# Fitting an antibody to a helical face of exodeoxyribonuclease 7

A surface that mixes exposed hydrocarbon with carboxylates poses a chemical problem: nonpolar groups favor burial, whereas charged groups resist losing their water unless they find a polar partner. The site considered here, a largely helical face of the exodeoxyribonuclease 7 small subunit from Actinomycetota, presented both kinds of group to an antibody Fv. All structures and binding outcomes described here were computed, not measured.

Target sequence: MSEESLSYEQARAELVAVVEKLEAGGATLEESLGLWERGEKLADTCQAWLDGARERLEKARAAEA

Starting antibody: VH: EVQLLESGGGLVQPGGSLRLSCAASGFTFSSNPMSWVRQAPGKGLEWVSSILGRAGDTYYADSVKGRFTISRDNSKNTLYLQMNSLRAEDTAVYYCARFPFFPILDPSGGIVWGQGTTVTVSS VL: QAVLTQPASLSASPGASASLTCTLRSGISVSSRYIYWYQQKPGSPPQYLLRYSSDSELQQGSGVPSRFSGSKDASANAGILLISGLQSEDEADYYCMIRSVISMVFGGGTKLTVL

Here is the predicted structure of the unmutated complex.
Amino acid sequence: MSEESLSYEQARAELVAVVEKLEAGGATLEESLGLWERGEKLADTCQAWLDGARERLEKARAAEA
Amino acid sequence: EVQLLESGGGLVQPGGSLRLSCAASGFTFSSNPMSWVRQAPGKGLEWVSSILGRAGDTYYADSVKGRFTISRDNSKNTLYLQMNSLRAEDTAVYYCARFPFFPILDPSGGIVWGQGTTVTVSS
Amino acid sequence: QAVLTQPASLSASPGASASLTCTLRSGISVSSRYIYWYQQKPGSPPQYLLRYSSDSELQQGSGVPSRFSGSKDASANAGILLISGLQSEDEADYYCMIRSVISMVFGGGTKLTVL
């Protein structure tokens, strides 16, 4: 499943798993770089979800005013 | 609140040794990679060394390999930098820093720097 | 030859915009890299501003105003920190950084003066 189709919770859980793999040590340079790159994309997916949620909250507060 | 408090800086002669400490609080120290970054007077920032939280794997800038050793004591929430064979070019403010792999996972806002401890290497 | 090159100084007027460049050494392409940016005021440790790879891959640090943003100039092999609506408190040193997993390289820094 691509990171673009992931829910916030799925993307966050995968990002935590990437951190755990990087923290475990013992990965080859190539493996560590791949994990790092995947983690960067997952972090952007999480940020996009949070930005969308913030926009919805700001719209709701403006509508109540 | 995440806090990092460096200590152990001072005046030392070339060829001497010094051990820096960094007391950490406000986060789970044992699961976070930690770094030392230095800044020579009037100069820019230079990464010195990093250490993983659980595995303890260590990484060094070329300028300090073989002379500096990073370590941690997770039971005391303390990061260390043992500096041997010091040179005048090692004169700097040394910052302890937490550099999360991915700041978005950290509810305290990610990267945190200490206030620094000054090392002066002079004859 | 430095890995990251930044101009030593830049001046701009309040309310204007500034573009701070960070040029990568030949052999290291900007196109596939996240560029991290830090602000440092006198007597203080550096503060994280943002990281940028593309407009869809930008992350601002907590509490960083939206007037701070990033871009790249691929033909110059450079990352760019964009600051719009300059305020006097934006006067500071600015550092770029690249990292690979846990190792980091900083640029030499640019002193931004807001006249």

Numbering is sequential along each chain and follows no antibody scheme. Binder residues are marked heavy or light, and the rest belong to the target. Each mutant was made from, and compared with, the best design so far, called the template.

## The CDR3 loops and their heavy CDR2 neighbor

The first mutant, light Val101 to Phe, scored above the starting design. In this CDR3 position valine had rested against the target's Ser32, while phenylalanine also reached Leu22 and Leu33. The larger side chain probably helped by covering exposed leucine surface, and this mutant became the template.

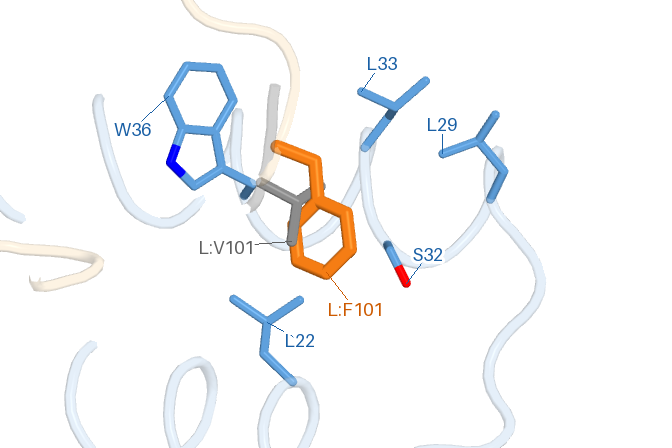
Light Val101 to Phe, with the old side chain gray, the new one orange, and target Leu22, Leu29, Ser32, Leu33 and Trp36 blue. The close-ups each come from a single predicted structure, whose polar contacts are dashed; the description keeps to bonds found in a majority of the models.

Heavy Ile104 to Tyr, in CDR3, scored far below the template. Isoleucine had fitted against Ala43, Cys46, Gln47 and Leu50 along a target helix. The mutant had no reliable modelled placement, so it is only an inference that the long, hydroxyl-tipped ring was too bulky for this space. Isoleucine stayed.

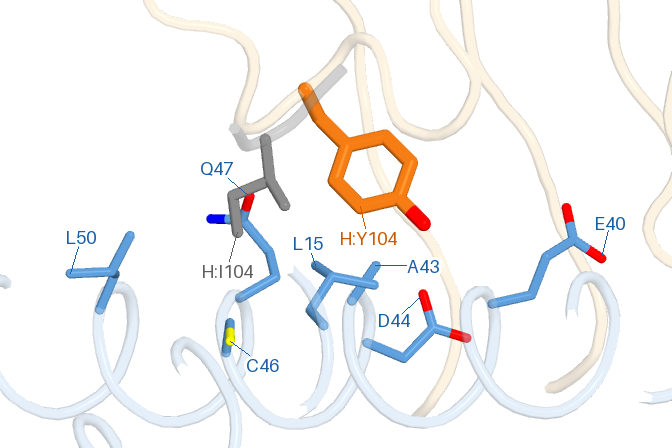
Heavy Ile104 to Tyr, laid onto the template's pose, near target Ala43, Cys46, Gln47 and Leu50.

Changing heavy Leu52 to Arg, in CDR2, gave a mutant that was inferior by the score. Leucine had only grazed Leu22 and Glu23, whereas arginine hydrogen-bonded to the Leu22 backbone. Elsewhere, light Arg51 gained packing against Glu40, but heavy Asp57 lost its hydrogen bond to the Gly26 backbone. Accommodating arginine may have cost the loop more than the new bond repaid, and the change was dropped.

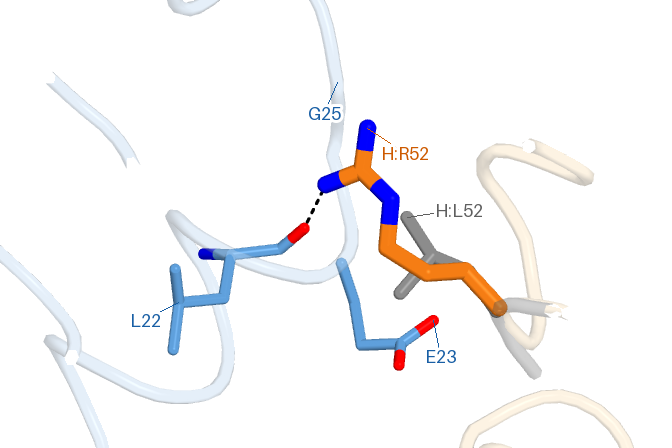
Heavy Leu52 to Arg beside target Leu22, Glu23 and Gly25.

A mutant combining heavy Leu105 to Glu with light Arg99 to Phe scored far below the template and was set aside. The leucine had lain against Arg12, Leu15 and Val16, and the arginine against Trp36. With both CDR3 residues replaced, the antibody could not be placed with confidence. A carboxylate on a largely nonpolar patch was a plausible cause, although neither change was tested alone.

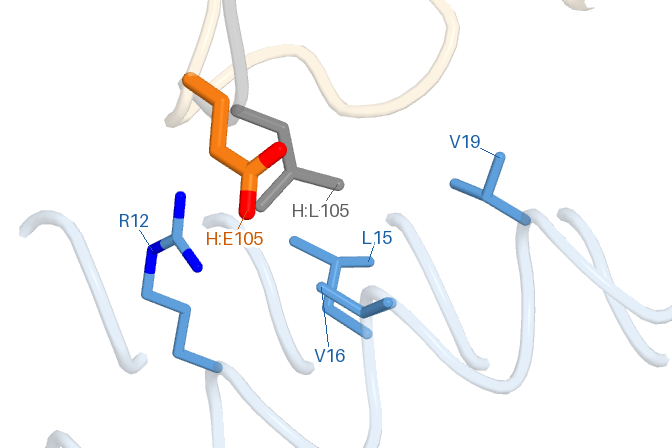
Heavy Leu105 to Glu, laid onto the template's pose, with target Arg12, Leu15, Val16 and Val19.

Light Phe101 to Arg was far inferior by the score. The ring had covered Leu22, Ser32 and Leu33, and no trustworthy arrangement emerged for its replacement. A charged guanidinium group would presumably be poorly solvated among these leucines. The template kept phenylalanine.

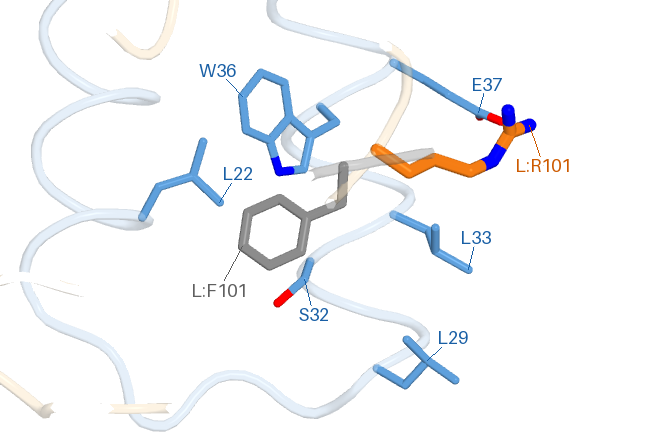
Light Phe101 to Arg among target Leu22, Leu29, Ser32, Leu33, Trp36 and Glu37.

## Around target Leu22 and Glu23

Heavy Phe101 to Trp, in CDR3, scored above the template. There, phenylalanine had contacted Leu22 and Glu23. Tryptophan kept both, added packing against Val19 and Trp36, and hydrogen-bonded to Glu23. Indole offers a broad nonpolar face with an NH donor on its edge, which likely suited this boundary between hydrocarbon and acid. The change was carried forward.

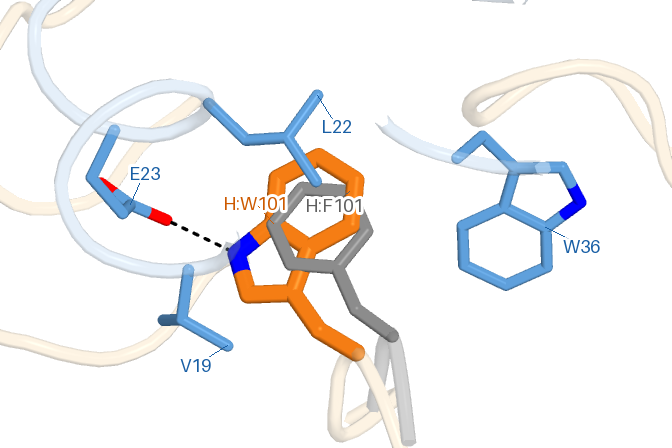
Heavy Phe101 to Trp with target Val19, Leu22, Glu23 and Trp36.

Together, heavy Asp57 to Gly and light Phe101 to Tyr scored far below the template. The CDR2 aspartate had brushed Gly25 and Gly26, while glycine made no lasting contact. Tyrosine preserved the packing against Leu22 and Ser32 and added a hydrogen bond to the Leu22 backbone, but heavy Arg54 lost its salt bridge to Glu20. Either a more flexible CDR2 or the cost of burying a hydroxyl could have been responsible. Neither change was kept.

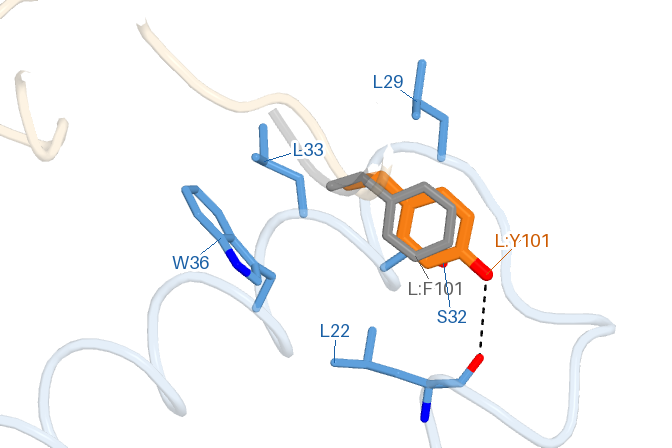
Light Phe101 to Tyr near target Leu22, Leu29, Ser32, Leu33 and Trp36.

Heavy Arg54 to Lys with light Leu58 to Asn, both in CDR2 loops, scored about level with the template. Lysine gave up the Glu20 salt bridge, but it lay against Glu23 and retained the hydrogen bond from its own backbone to that residue. Light Leu58 had made no steady contact, and asparagine only skimmed Asp44. The salt bridge therefore seemed dispensable in this setting. The template was unchanged.

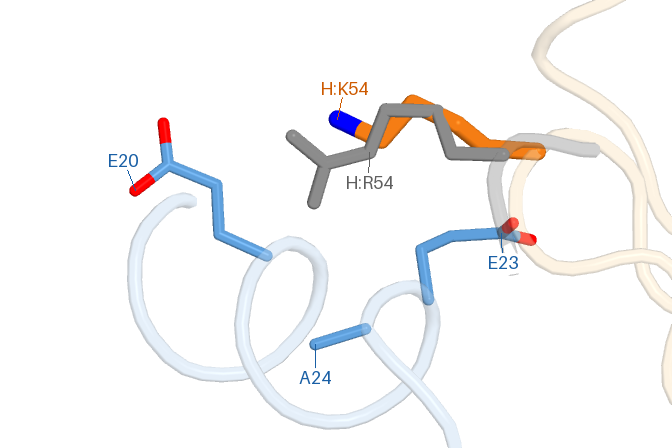
Heavy Arg54 to Lys beside target Glu20, Glu23 and Ala24.

Heavy Trp101 to Met was inferior by the score. Methionine still touched Leu22 and Trp36 but no longer reached Val19 or Glu23, and the hydrogen bond disappeared. Heavy Leu52 gained contact with Glu23, while heavy Phe102 lost contact with Val18. A slim, flexible side chain apparently could not replace the breadth and donor group of indole, so tryptophan remained.

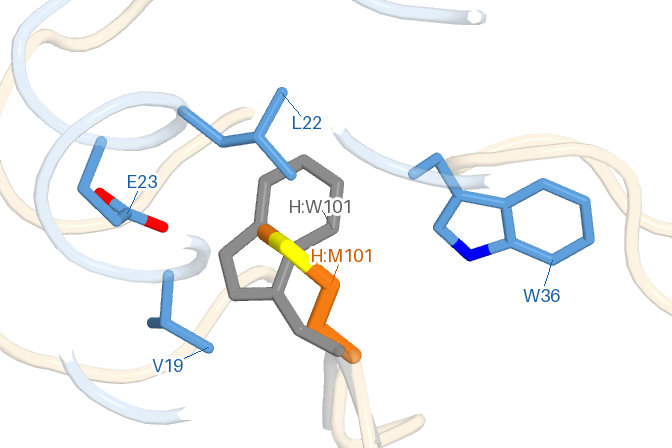
Heavy Trp101 to Met with target Val19, Leu22, Glu23 and Trp36.

At the adjacent position, heavy Phe102 to Gly scored far below the template. This ring had nestled between two helices, meeting Leu15, Val18, Val19 and Leu22 on one and Trp36, Gly39 and Glu40 on the other. The mutant yielded no dependable model of the complex and was discarded. Glycine probably both emptied the groove and loosened the loop.

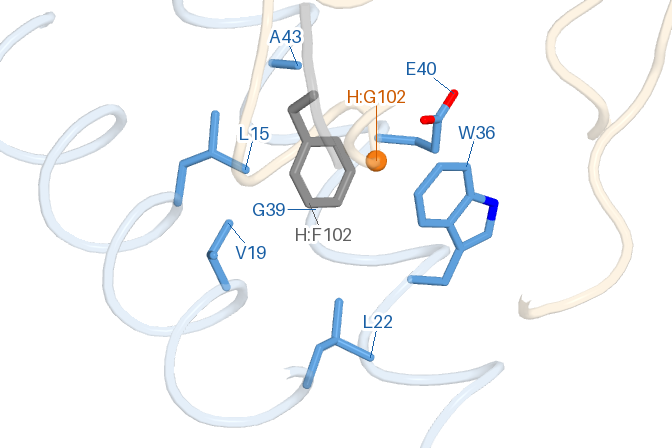
Heavy Phe102 to Gly, laid onto the template's pose, amid target Leu15, Val19, Leu22, Trp36, Gly39, Glu40 and Ala43.

The pairing of heavy Pro33 to Thr with light Ser54 to Tyr was superior by the score. In heavy CDR1, proline had scarcely reached Glu23, whereas threonine hydrogen-bonded to it through both backbone and side chain. Light position 54, in CDR2, had no steady contact before or after. Heavy Arg54 lost its bonds to Glu20 and Glu23, and light Glu57 no longer sat near the like-charged Asp44. Because proline lacks both a backbone NH and a hydroxyl, the new donors were an attractive explanation, though threonine was not tested alone. Both changes entered the template.

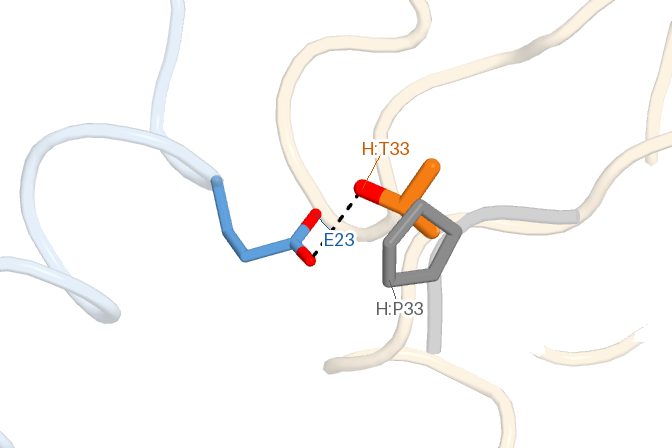
Heavy Pro33 to Thr beside target Glu23.

Heavy Thr33 to Asn with heavy Gly53 to His scored far below this template. Asparagine failed to maintain contact with the target. The CDR2 glycine had bonded to Glu23 through its own backbone, while histidine instead lay against Glu23 and bonded to the target's backbone there. Heavy Ala55 also lost its backbone-to-backbone bond with Glu23. The pair appeared to disrupt a closely fitted network and was not retained.

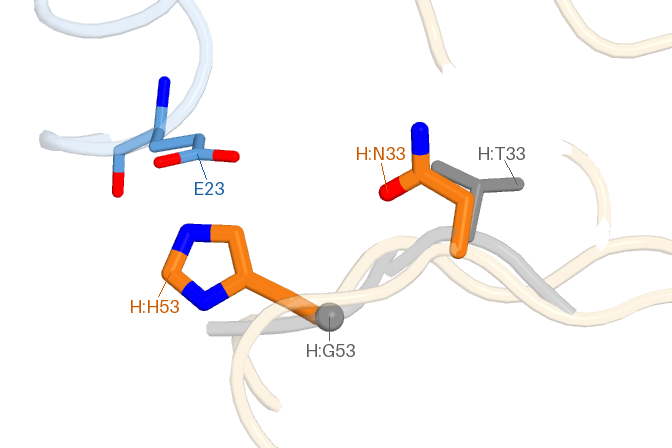
Heavy Gly53 to His and heavy Thr33 to Asn around target Glu23, with the old binder laid onto the new pose.

## The light chain along the helix bearing target Glu40 and Asp44

Light Tyr34 to Thr with light Glu57 to Leu scored above the template. In CDR1, tyrosine's packing against Glu40 gave way to a hydrogen bond from threonine. In CDR2, glutamate had sat near the like-charged Asp51, whereas leucine rested against Asp44 and Gln47. Supplying a donor and removing a negative charge were both chemically reasonable beside this acidic helix, but their contributions could not be separated. Both were carried forward.

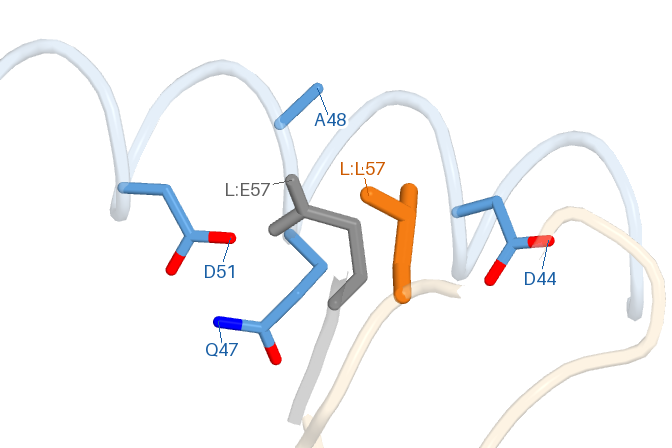
Light Glu57 to Leu near target Asp44, Gln47, Ala48 and Asp51, with the old binder laid onto the new pose.

Light Tyr54 to Ser with light Leu57 to Ser left the score essentially unchanged. Tyrosine had by now settled against Glu40 and Lys41, contacts that serine lost. Light Ser57 kept the packing against Asp44 and Gln47 and added a hydrogen bond to Asp44. Meanwhile, light Arg51 lost its Glu40 salt bridge, light Asp55 was no longer close to Asp44, and light Phe101 reached Leu29. Gains and losses may have cancelled, and the template stood.

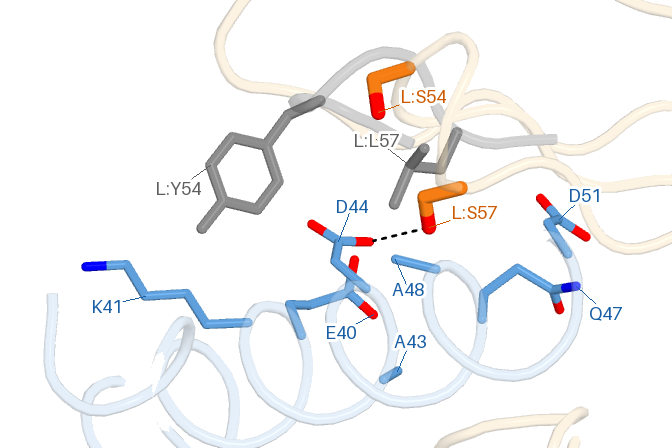
Light Leu57 to Ser and light Tyr54 to Ser along target Glu40, Lys41, Asp44, Gln47 and Asp51.

Light Leu58 to Thr with light Phe101 to Leu scored on a par with the template. Either residue at light position 58 made only glancing contact with Gln47. Light Leu101 met Ser32, Leu33 and Trp36 where the ring had met Leu22 and Ser32, and heavy Phe102 lost contact with Val18 and Leu22. This suggested that a sizeable aliphatic group could stand in for the ring. The changes were not adopted.

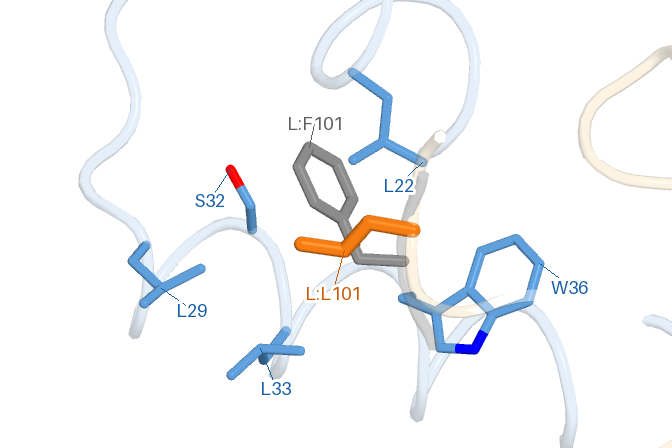
Light Phe101 to Leu beside target Leu22, Leu29, Ser32, Leu33 and Trp36.

## The interface as a whole

The best design overall carried heavy Pro33 to Thr, heavy Phe101 to Trp, light Tyr34 to Thr, light Ser54 to Tyr, light Glu57 to Leu and light Val101 to Phe. It scored far above the starting antibody, and its interface was predicted with confidence.

Its sequence: VH: EVQLLESGGGLVQPGGSLRLSCAASGFTFSSNTMSWVRQAPGKGLEWVSSILGRAGDTYYADSVKGRFTISRDNSKNTLYLQMNSLRAEDTAVYYCARFPWFPILDPSGGIVWGQGTTVTVSS VL: QAVLTQPASLSASPGASASLTCTLRSGISVSSRTIYWYQQKPGSPPQYLLRYSYDSLLQQGSGVPSRFSGSKDASANAGILLISGLQSEDEADYYCMIRSFISMVFGGGTKLTVL

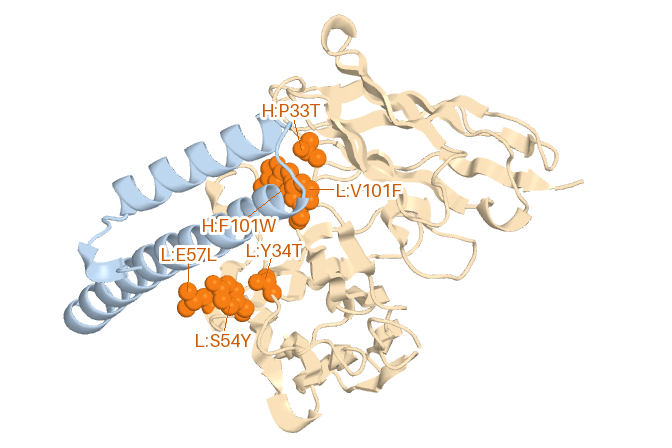
The whole final complex, with the target pale blue, the binder pale orange and the side chains that differ from the start as orange spheres.

The predictions favored a nonpolar core built from heavy CDR3, with Phe102 between the helices, Ile104 and Leu105 alongside, and Trp101 combining broad packing with a hydrogen bond to target Glu23. Light position 101 suited a sizeable hydrophobic residue such as Phe or, apparently, Leu, while light Arg99 lay against target Trp36.

Around that core, the favored designs gave the target's acids polar partners. Heavy Thr33 and the backbones of heavy Gly53 and Ala55 engaged Glu23, light Thr34 bonded to Glu40, and the framework residue light Arg51 bridged Glu40 and Asp44. Light position 57 did well with neutral Leu or Ser, and heavy 54, light 54 and light 58 tolerated the alternatives tried.

The predictions disfavored arginine at light 101 or heavy 52, tyrosine at heavy 104, and loss of the ring at heavy 101 or 102. Less certainly, because the changes came in pairs, they argued against an acid at heavy 105, phenylalanine at light 99, tyrosine at light 101, glycine at heavy 57, and larger residues at heavy 33 and 53.